The target is an arginine repressor found in metagenomes, or possibly one domain of it.

Target sequence: MTSFDYAQNIVVLRTMPGLASAACAAIDGMEISGLVGSLAGDDTAILIMRDTGMAESFCSEIHKML

Starting nanobody (VHH), numbered sequentially along the chain: QVQLQESGGGLVQAGGSLRLSCAASGSTSLILQNGWYRQAPGKQRELLASITFFGKTKYADSVKDRFTISRDNAKNTVYLQINSLKPEDTAVYYCNSLAFGPALEVGEYWGQGTQVTVSS

All structures and outcomes here are a structural model's predictions, plausible but untested by experiment.

Problem: In the binder, Thr52 and Lys56 of CDR2 rest against target Gly29, and Leu98 of CDR3 against target Ala22. What does T52N+K56R+L98D do?

Solution: It is predicted to weaken binding, so the starting design remains the incumbent. The candidate cannot be placed reliably on the target. A charged aspartate beside a nonpolar alanine may be costly, but no single mutation can be blamed.

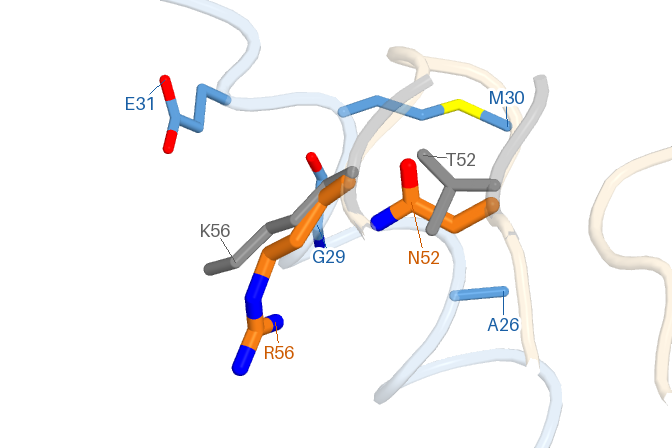
T52N+K56R overlaid on the earlier pose near target Gly29 and Met30, with old side chains gray, new ones orange and target residues blue. The close-ups each come from a single predicted structure, whose polar contacts are dashed; the discussion ignores those that don't recur across predictions.

Problem: Binder Leu32, in CDR1, touches target Met30, while Thr52 and Leu98 meet target Gly29 and Ala22. How does the all-hydrophobic set L32M+T52L+L98I fare?

Solution: The calculation disfavors it. With no dependable pose, the contacts cannot tell us why.

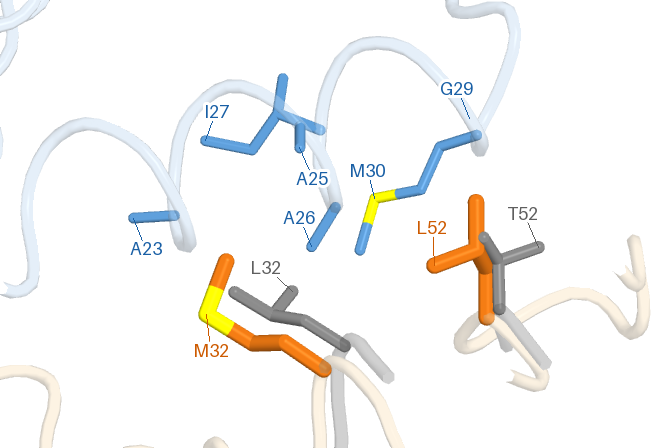
L32M+T52L near target Ala26, Gly29 and Met30.

Problem: Binder Glu108 lies against target Leu19. What happens when E108A removes its charge and most of its side chain?

Solution: Predicted binding is about the same, and Glu108 stays. The pose is uncertain, but the result suggests that the glutamate contributes little overall.

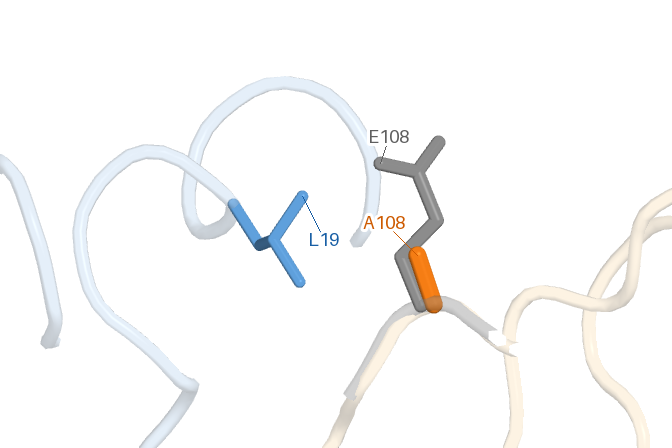
E108A beside target Leu19.

Problem: T52S keeps the hydroxyl of binder Thr52 but drops its methyl group. Does that matter next to target Gly29?

Solution: The calculation has no real preference, so the incumbent stands. The methyl seems dispensable, although the serine's placement is unresolved.

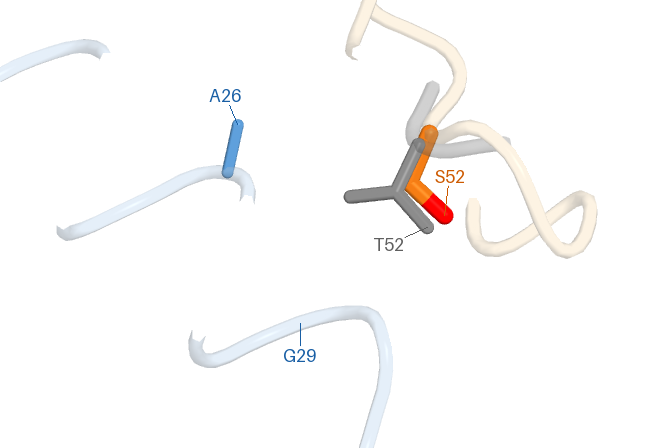
T52S near target Ala26 and Gly29.

Problem: The backbone of binder Ala103 hydrogen-bonds to target Ser3. What comes of adding an aromatic ring with A103Y?

Solution: This candidate is a poorer predicted binder. No trustworthy pose emerges, so it is only a guess that the ring crowds this part of CDR3.

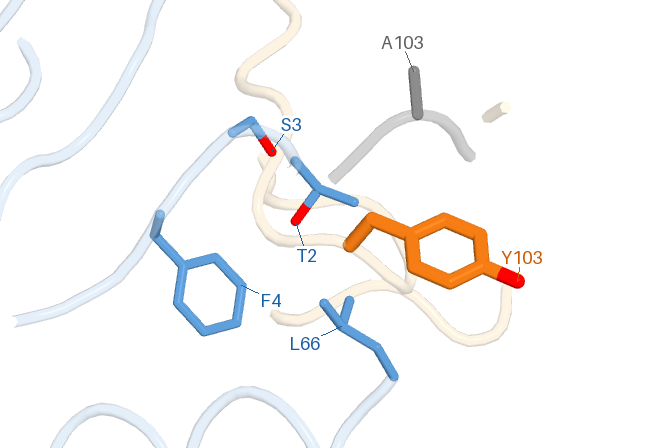
A103Y overlaid on the earlier pose, near target Ser3, Phe4 and Leu66.

Problem: Binder Thr28, in CDR1, has no consistent contact with the target. What should we expect of T28S?

Solution: Expected binding is essentially unchanged, and Thr28 is retained. Serine finds no lasting partner either, which probably explains the indifference.

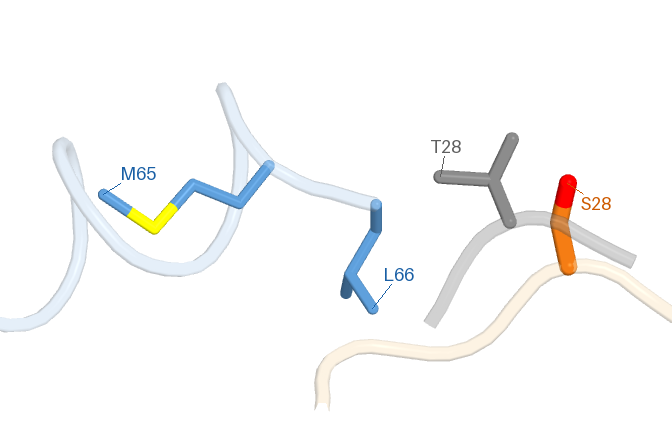
T28S with target Met65 and Leu66.

Problem: Binder Leu98 sits against target Ala22. What if L98I alone moves the side chain's branch closer to the backbone?

Solution: The calculation rates it level with the incumbent, which stays. Ile98 only grazes target Ala22. Binder Phe53, Val106 and Tyr109 gain contacts with target Met30, Ala23 and Met16, respectively, while binder Leu104 loses its backbone hydrogen bond to target Ser3. The gains and losses may cancel.

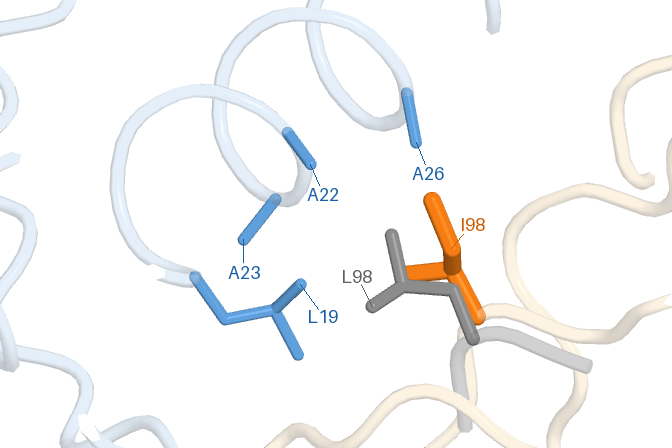
L98I near target Ala22 and Ala26.

Problem: Binder Phe54 touches target Met30, and binder Leu98 target Ala22. Binder Leu104 leans on target Leu66 and bonds through its backbone to target Ser3. How does F54K+L98I+L104F compare?

Solution: It is predicted to strengthen binding greatly and becomes the incumbent. Lys54 keeps target Met30 and adds Glu31, Ile98 brushes target Ala22 and Ala26, and Phe104 fits against target Phe4, His63 and Leu66 without the Ser3 bond. Binder Leu32 takes over from Gln33 at target Ala26, and binder Phe53 and Val106 gain target Met30 and Ala23, respectively.

Lysine plausibly offers a hydrocarbon stem to the methionine and a positive charge to the glutamate, while phenylalanine offers a broader nonpolar face than leucine. Since L98I alone is neutral, the other mutations are likelier contributors, but this candidate cannot separate them.

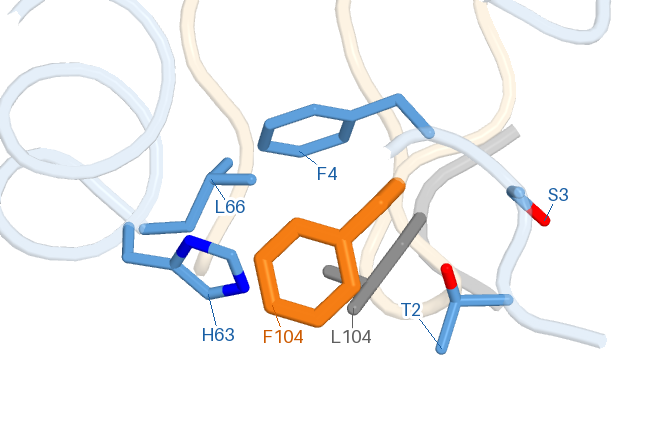
L104F among target Phe4, His63 and Leu66.

Problem: Binder Phe53 now contacts target Met30 and Met65, Ile98 skims target Ala22 and Ala26, and Phe100 meets target Leu13, Ile62 and Leu66. What follows from putting tyrosine at each, F53L excepted, in F53L+I98Y+F100Y?

Solution: The candidate is strongly disfavored by the calculation and has no settled pose. Extra bulk at 98 or a hydroxyl in the nonpolar surroundings of 100 could be responsible, as could the missing ring at 53.

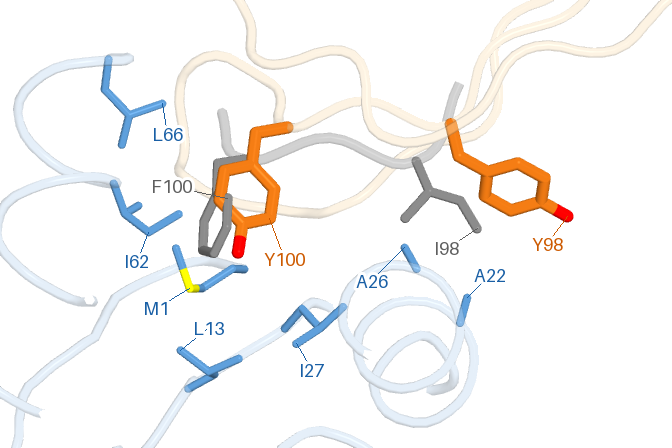
I98Y+F100Y near target Leu13, Ala22, Ala26 and Ile62.

Problem: Binder Lys54 lies along target Met30 and Glu31. What does a branched, uncharged side chain do here, in K54I?

Solution: A much weaker binder is expected. Its geometry is uncertain, but this single mutation shows that the prediction depends on Lys54, perhaps for its reach and its charge near target Glu31.

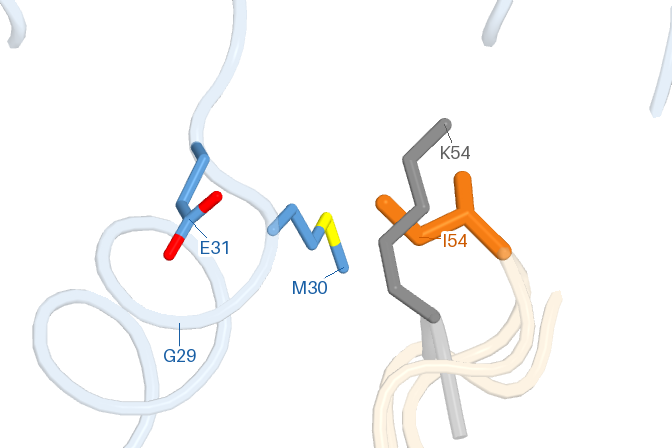
K54I beside target Met30 and Glu31.

Problem: Binder Leu30 touches target Met65 and Leu66. How does the longer, more flexible side chain of L30M fare?

Solution: It is predicted to weaken binding. The new methionine meets target Ile62 and Met65. Binder Gln33 and Glu105 pick up target Ala26 and Met16, respectively, and binder Thr52 hydrogen-bonds to the backbone of target Gly29. However, binder Leu32, Phe53 and Lys54 let go of target Ala26, Met30 and Glu31, respectively. Those losses may outweigh the gains.

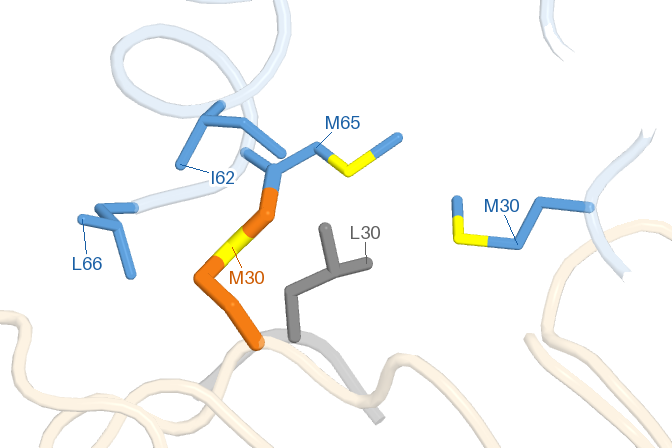
L30M near target Ile62, Met65 and Leu66.

Problem: Binder Phe100 presses on target Leu13, Ile62 and Leu66. What is the effect of F100L, which stays hydrophobic but is smaller?

Solution: The calculation favors it, and it becomes the incumbent. Leu100 retains only target Ile62. Binder Leu30 and Phe104 lose target Leu66, and binder Glu105 loses target Thr15. In exchange, binder Leu32 reaches target Ile27, and Phe104 reaches Val11 and Leu13 on the target's strand. The smaller residue probably makes room for Phe104 to settle between that strand and a helix.

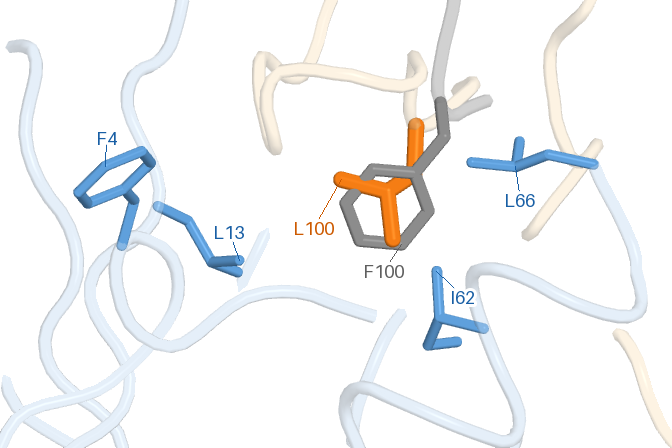
F100L among target Leu13, Ile62 and Leu66.

Problem: Binder Phe104 now nestles among target Val11, Leu13, Phe58, Cys59, Ile62 and His63, with a backbone-to-backbone hydrogen bond to target Arg14. Binder Lys54 contacts target Met30 and Glu31, and binder Gly107 just reaches target Met16 and Leu19. What does K54T+F104W+G107N do?

Solution: The result is a far poorer predicted binder. Thr54 keeps target Met30 but loses Glu31, and Trp104 loses target Val11, His63 and the Arg14 bond. Asn107 contacts target Met16 as binder Tyr109 leaves it. Binder Gln33, Ile98 and Val106 gain packing on a target helix, evidently not enough. Tryptophan may be too large and threonine too short, though their effects are entangled.

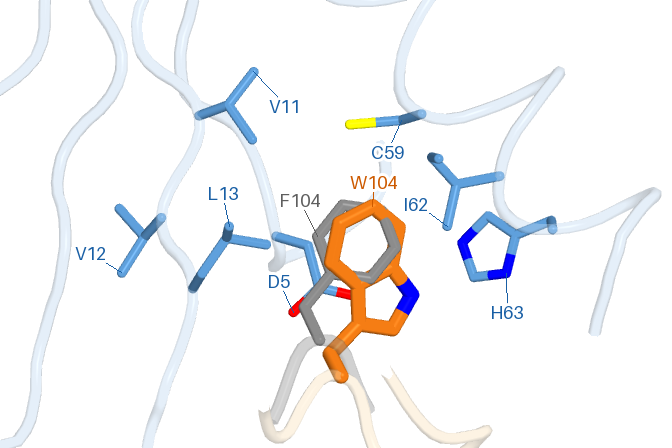
F104W among target Val11, Leu13, Cys59 and Ile62.

Problem: In the incumbent, Thr28 touches target Leu66, Phe53 touches target Met30, and Phe104 fills the pocket between the target's strand and helix. Where does T28S+F53Y+F104L land?

Solution: It is expected to be a weaker binder. Ser28 scarcely reaches target Leu66, which binder Pro102 now contacts, and Tyr53 stays on target Met30. Leu104 keeps the backbone bond to target Arg14 but packs only against target Asp5, Leu13 and Ile62. An underfilled pocket is a reasonable suspect, though the mutation is not isolated here.

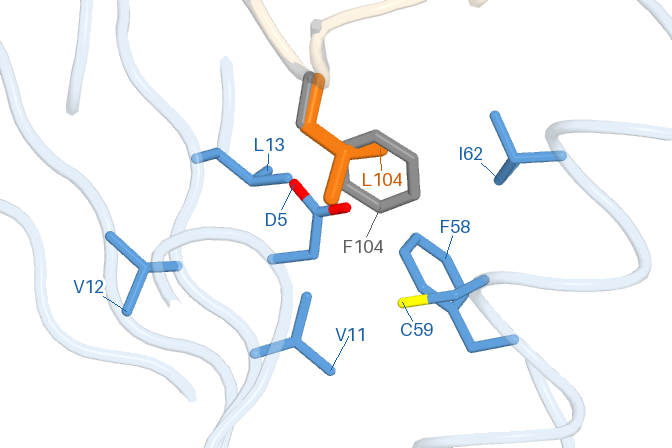
F104L near target Asp5, Leu13 and Ile62.

Problem: Binder Leu100 rests on target Ile62. Binder Gly101 lightly touches target Leu66, as Gly107 does target Met16 and Leu19. What happens with L100A+G101V+G107Y?

Solution: Binding is predicted to weaken sharply, and the model finds no reliable arrangement. Glycine allows backbone shapes that other residues resist, so these replacements may distort CDR3. Alanine may also be too small at 100.

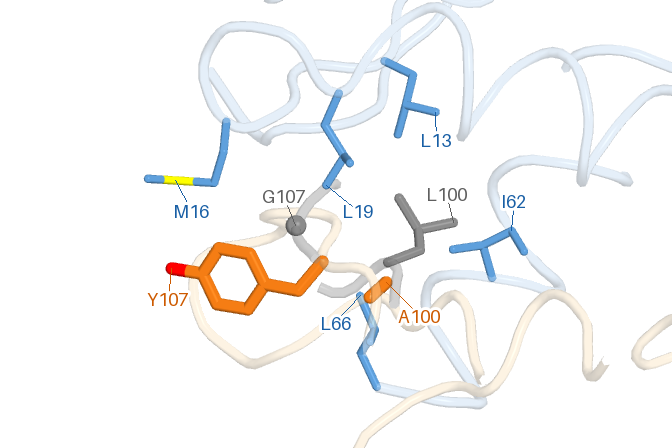
L100A+G107Y near target Met16, Leu19 and Ile62.

Problem: Binder Phe104 spans the pocket from target Val11 to His63 and bonds to the backbone of target Arg14. What does F104L do by itself?

Solution: The calculation disfavors it heavily. Leu104 lies outside the pocket, against target Thr2, Phe4 and Leu66, with its backbone bonded to target Ser3. The phenyl ring therefore seems to anchor the loop. Why leucine stays in the pocket and costs less alongside T28S+F53Y is unclear.

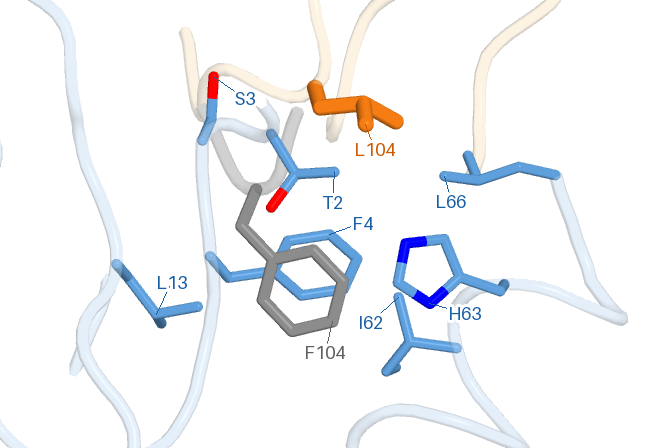
F104L with target Thr2, Ser3, Phe4 and Leu66.

Problem: Binder Glu105 makes only glancing contact with target Arg14. What comes of exchanging its negative charge for an aromatic ring in E105Y?

Solution: This candidate is a better predicted binder and becomes the incumbent. Tyr105 lies along target Arg14, Thr15 and Met16 and hydrogen-bonds to the Met16 backbone, while binder Ile98 closes on target Ala22. Covering the strand with a ring and adding a hydrogen bond appears to be worth more than a loosely placed charge near arginine.

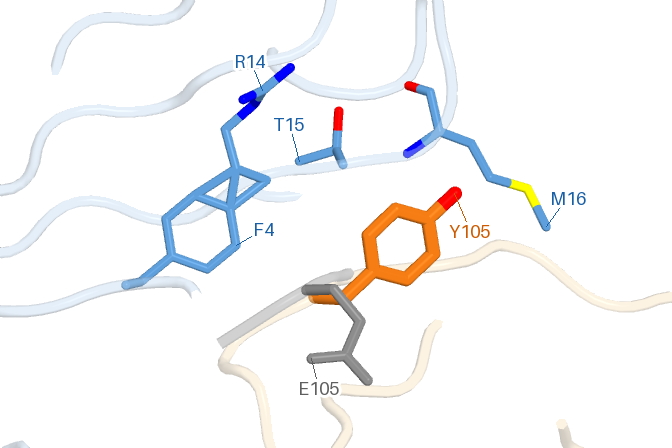
E105Y along target Arg14, Thr15 and Met16.

The best design overall carries F54K+L98I+F100L+L104F+E105Y and is expected to be a far stronger binder than the starting nanobody. Its interface is modelled with confidence.

Final sequence: QVQLQESGGGLVQAGGSLRLSCAASGSTSLILQNGWYRQAPGKQRELLASITFKGKTKYADSVKDRFTISRDNAKNTVYLQINSLKPEDTAVYYCNSIALGPAFYVGEYWGQGTQVTVSS

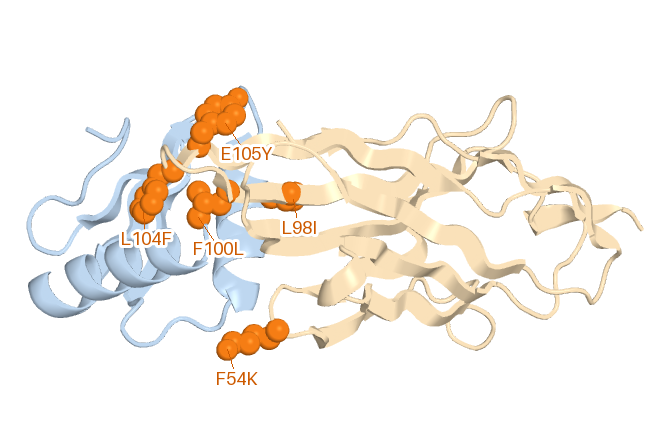
The final complex, with the target pale blue, the binder pale orange and the side chains that differ from the start as orange spheres.

What, then, does this target want from a binder? The predictions favor a CDR3 anchored by phenylalanine at 104, in the largely hydrophobic pocket around target Val11, Leu13, Phe58 and Ile62, with a medium-sized leucine at 100 that apparently leaves it room. They favor tyrosine at 105 along the target's strand, flanked by binder Phe104 and Val106, whose backbones pair with target Arg14 and, for Val106, Met16. Around target Met30, they favor nonpolar packing from binder Leu32 and Phe53, with a long, positively charged lysine at 54 reaching target Glu31.

Serine at binder position 28 or 52, isoleucine at 98 and alanine at 108 make little predicted difference, at least in the starting design. The clearest choices to avoid, each disfavored on its own, are leucine at 104, isoleucine at 54, methionine at 30 and tyrosine at 103. Tryptophan at 104, aspartate or tyrosine at 98, and replacements for Gly101 and Gly107 also deserve caution, though the predictions against them come only from combined mutations.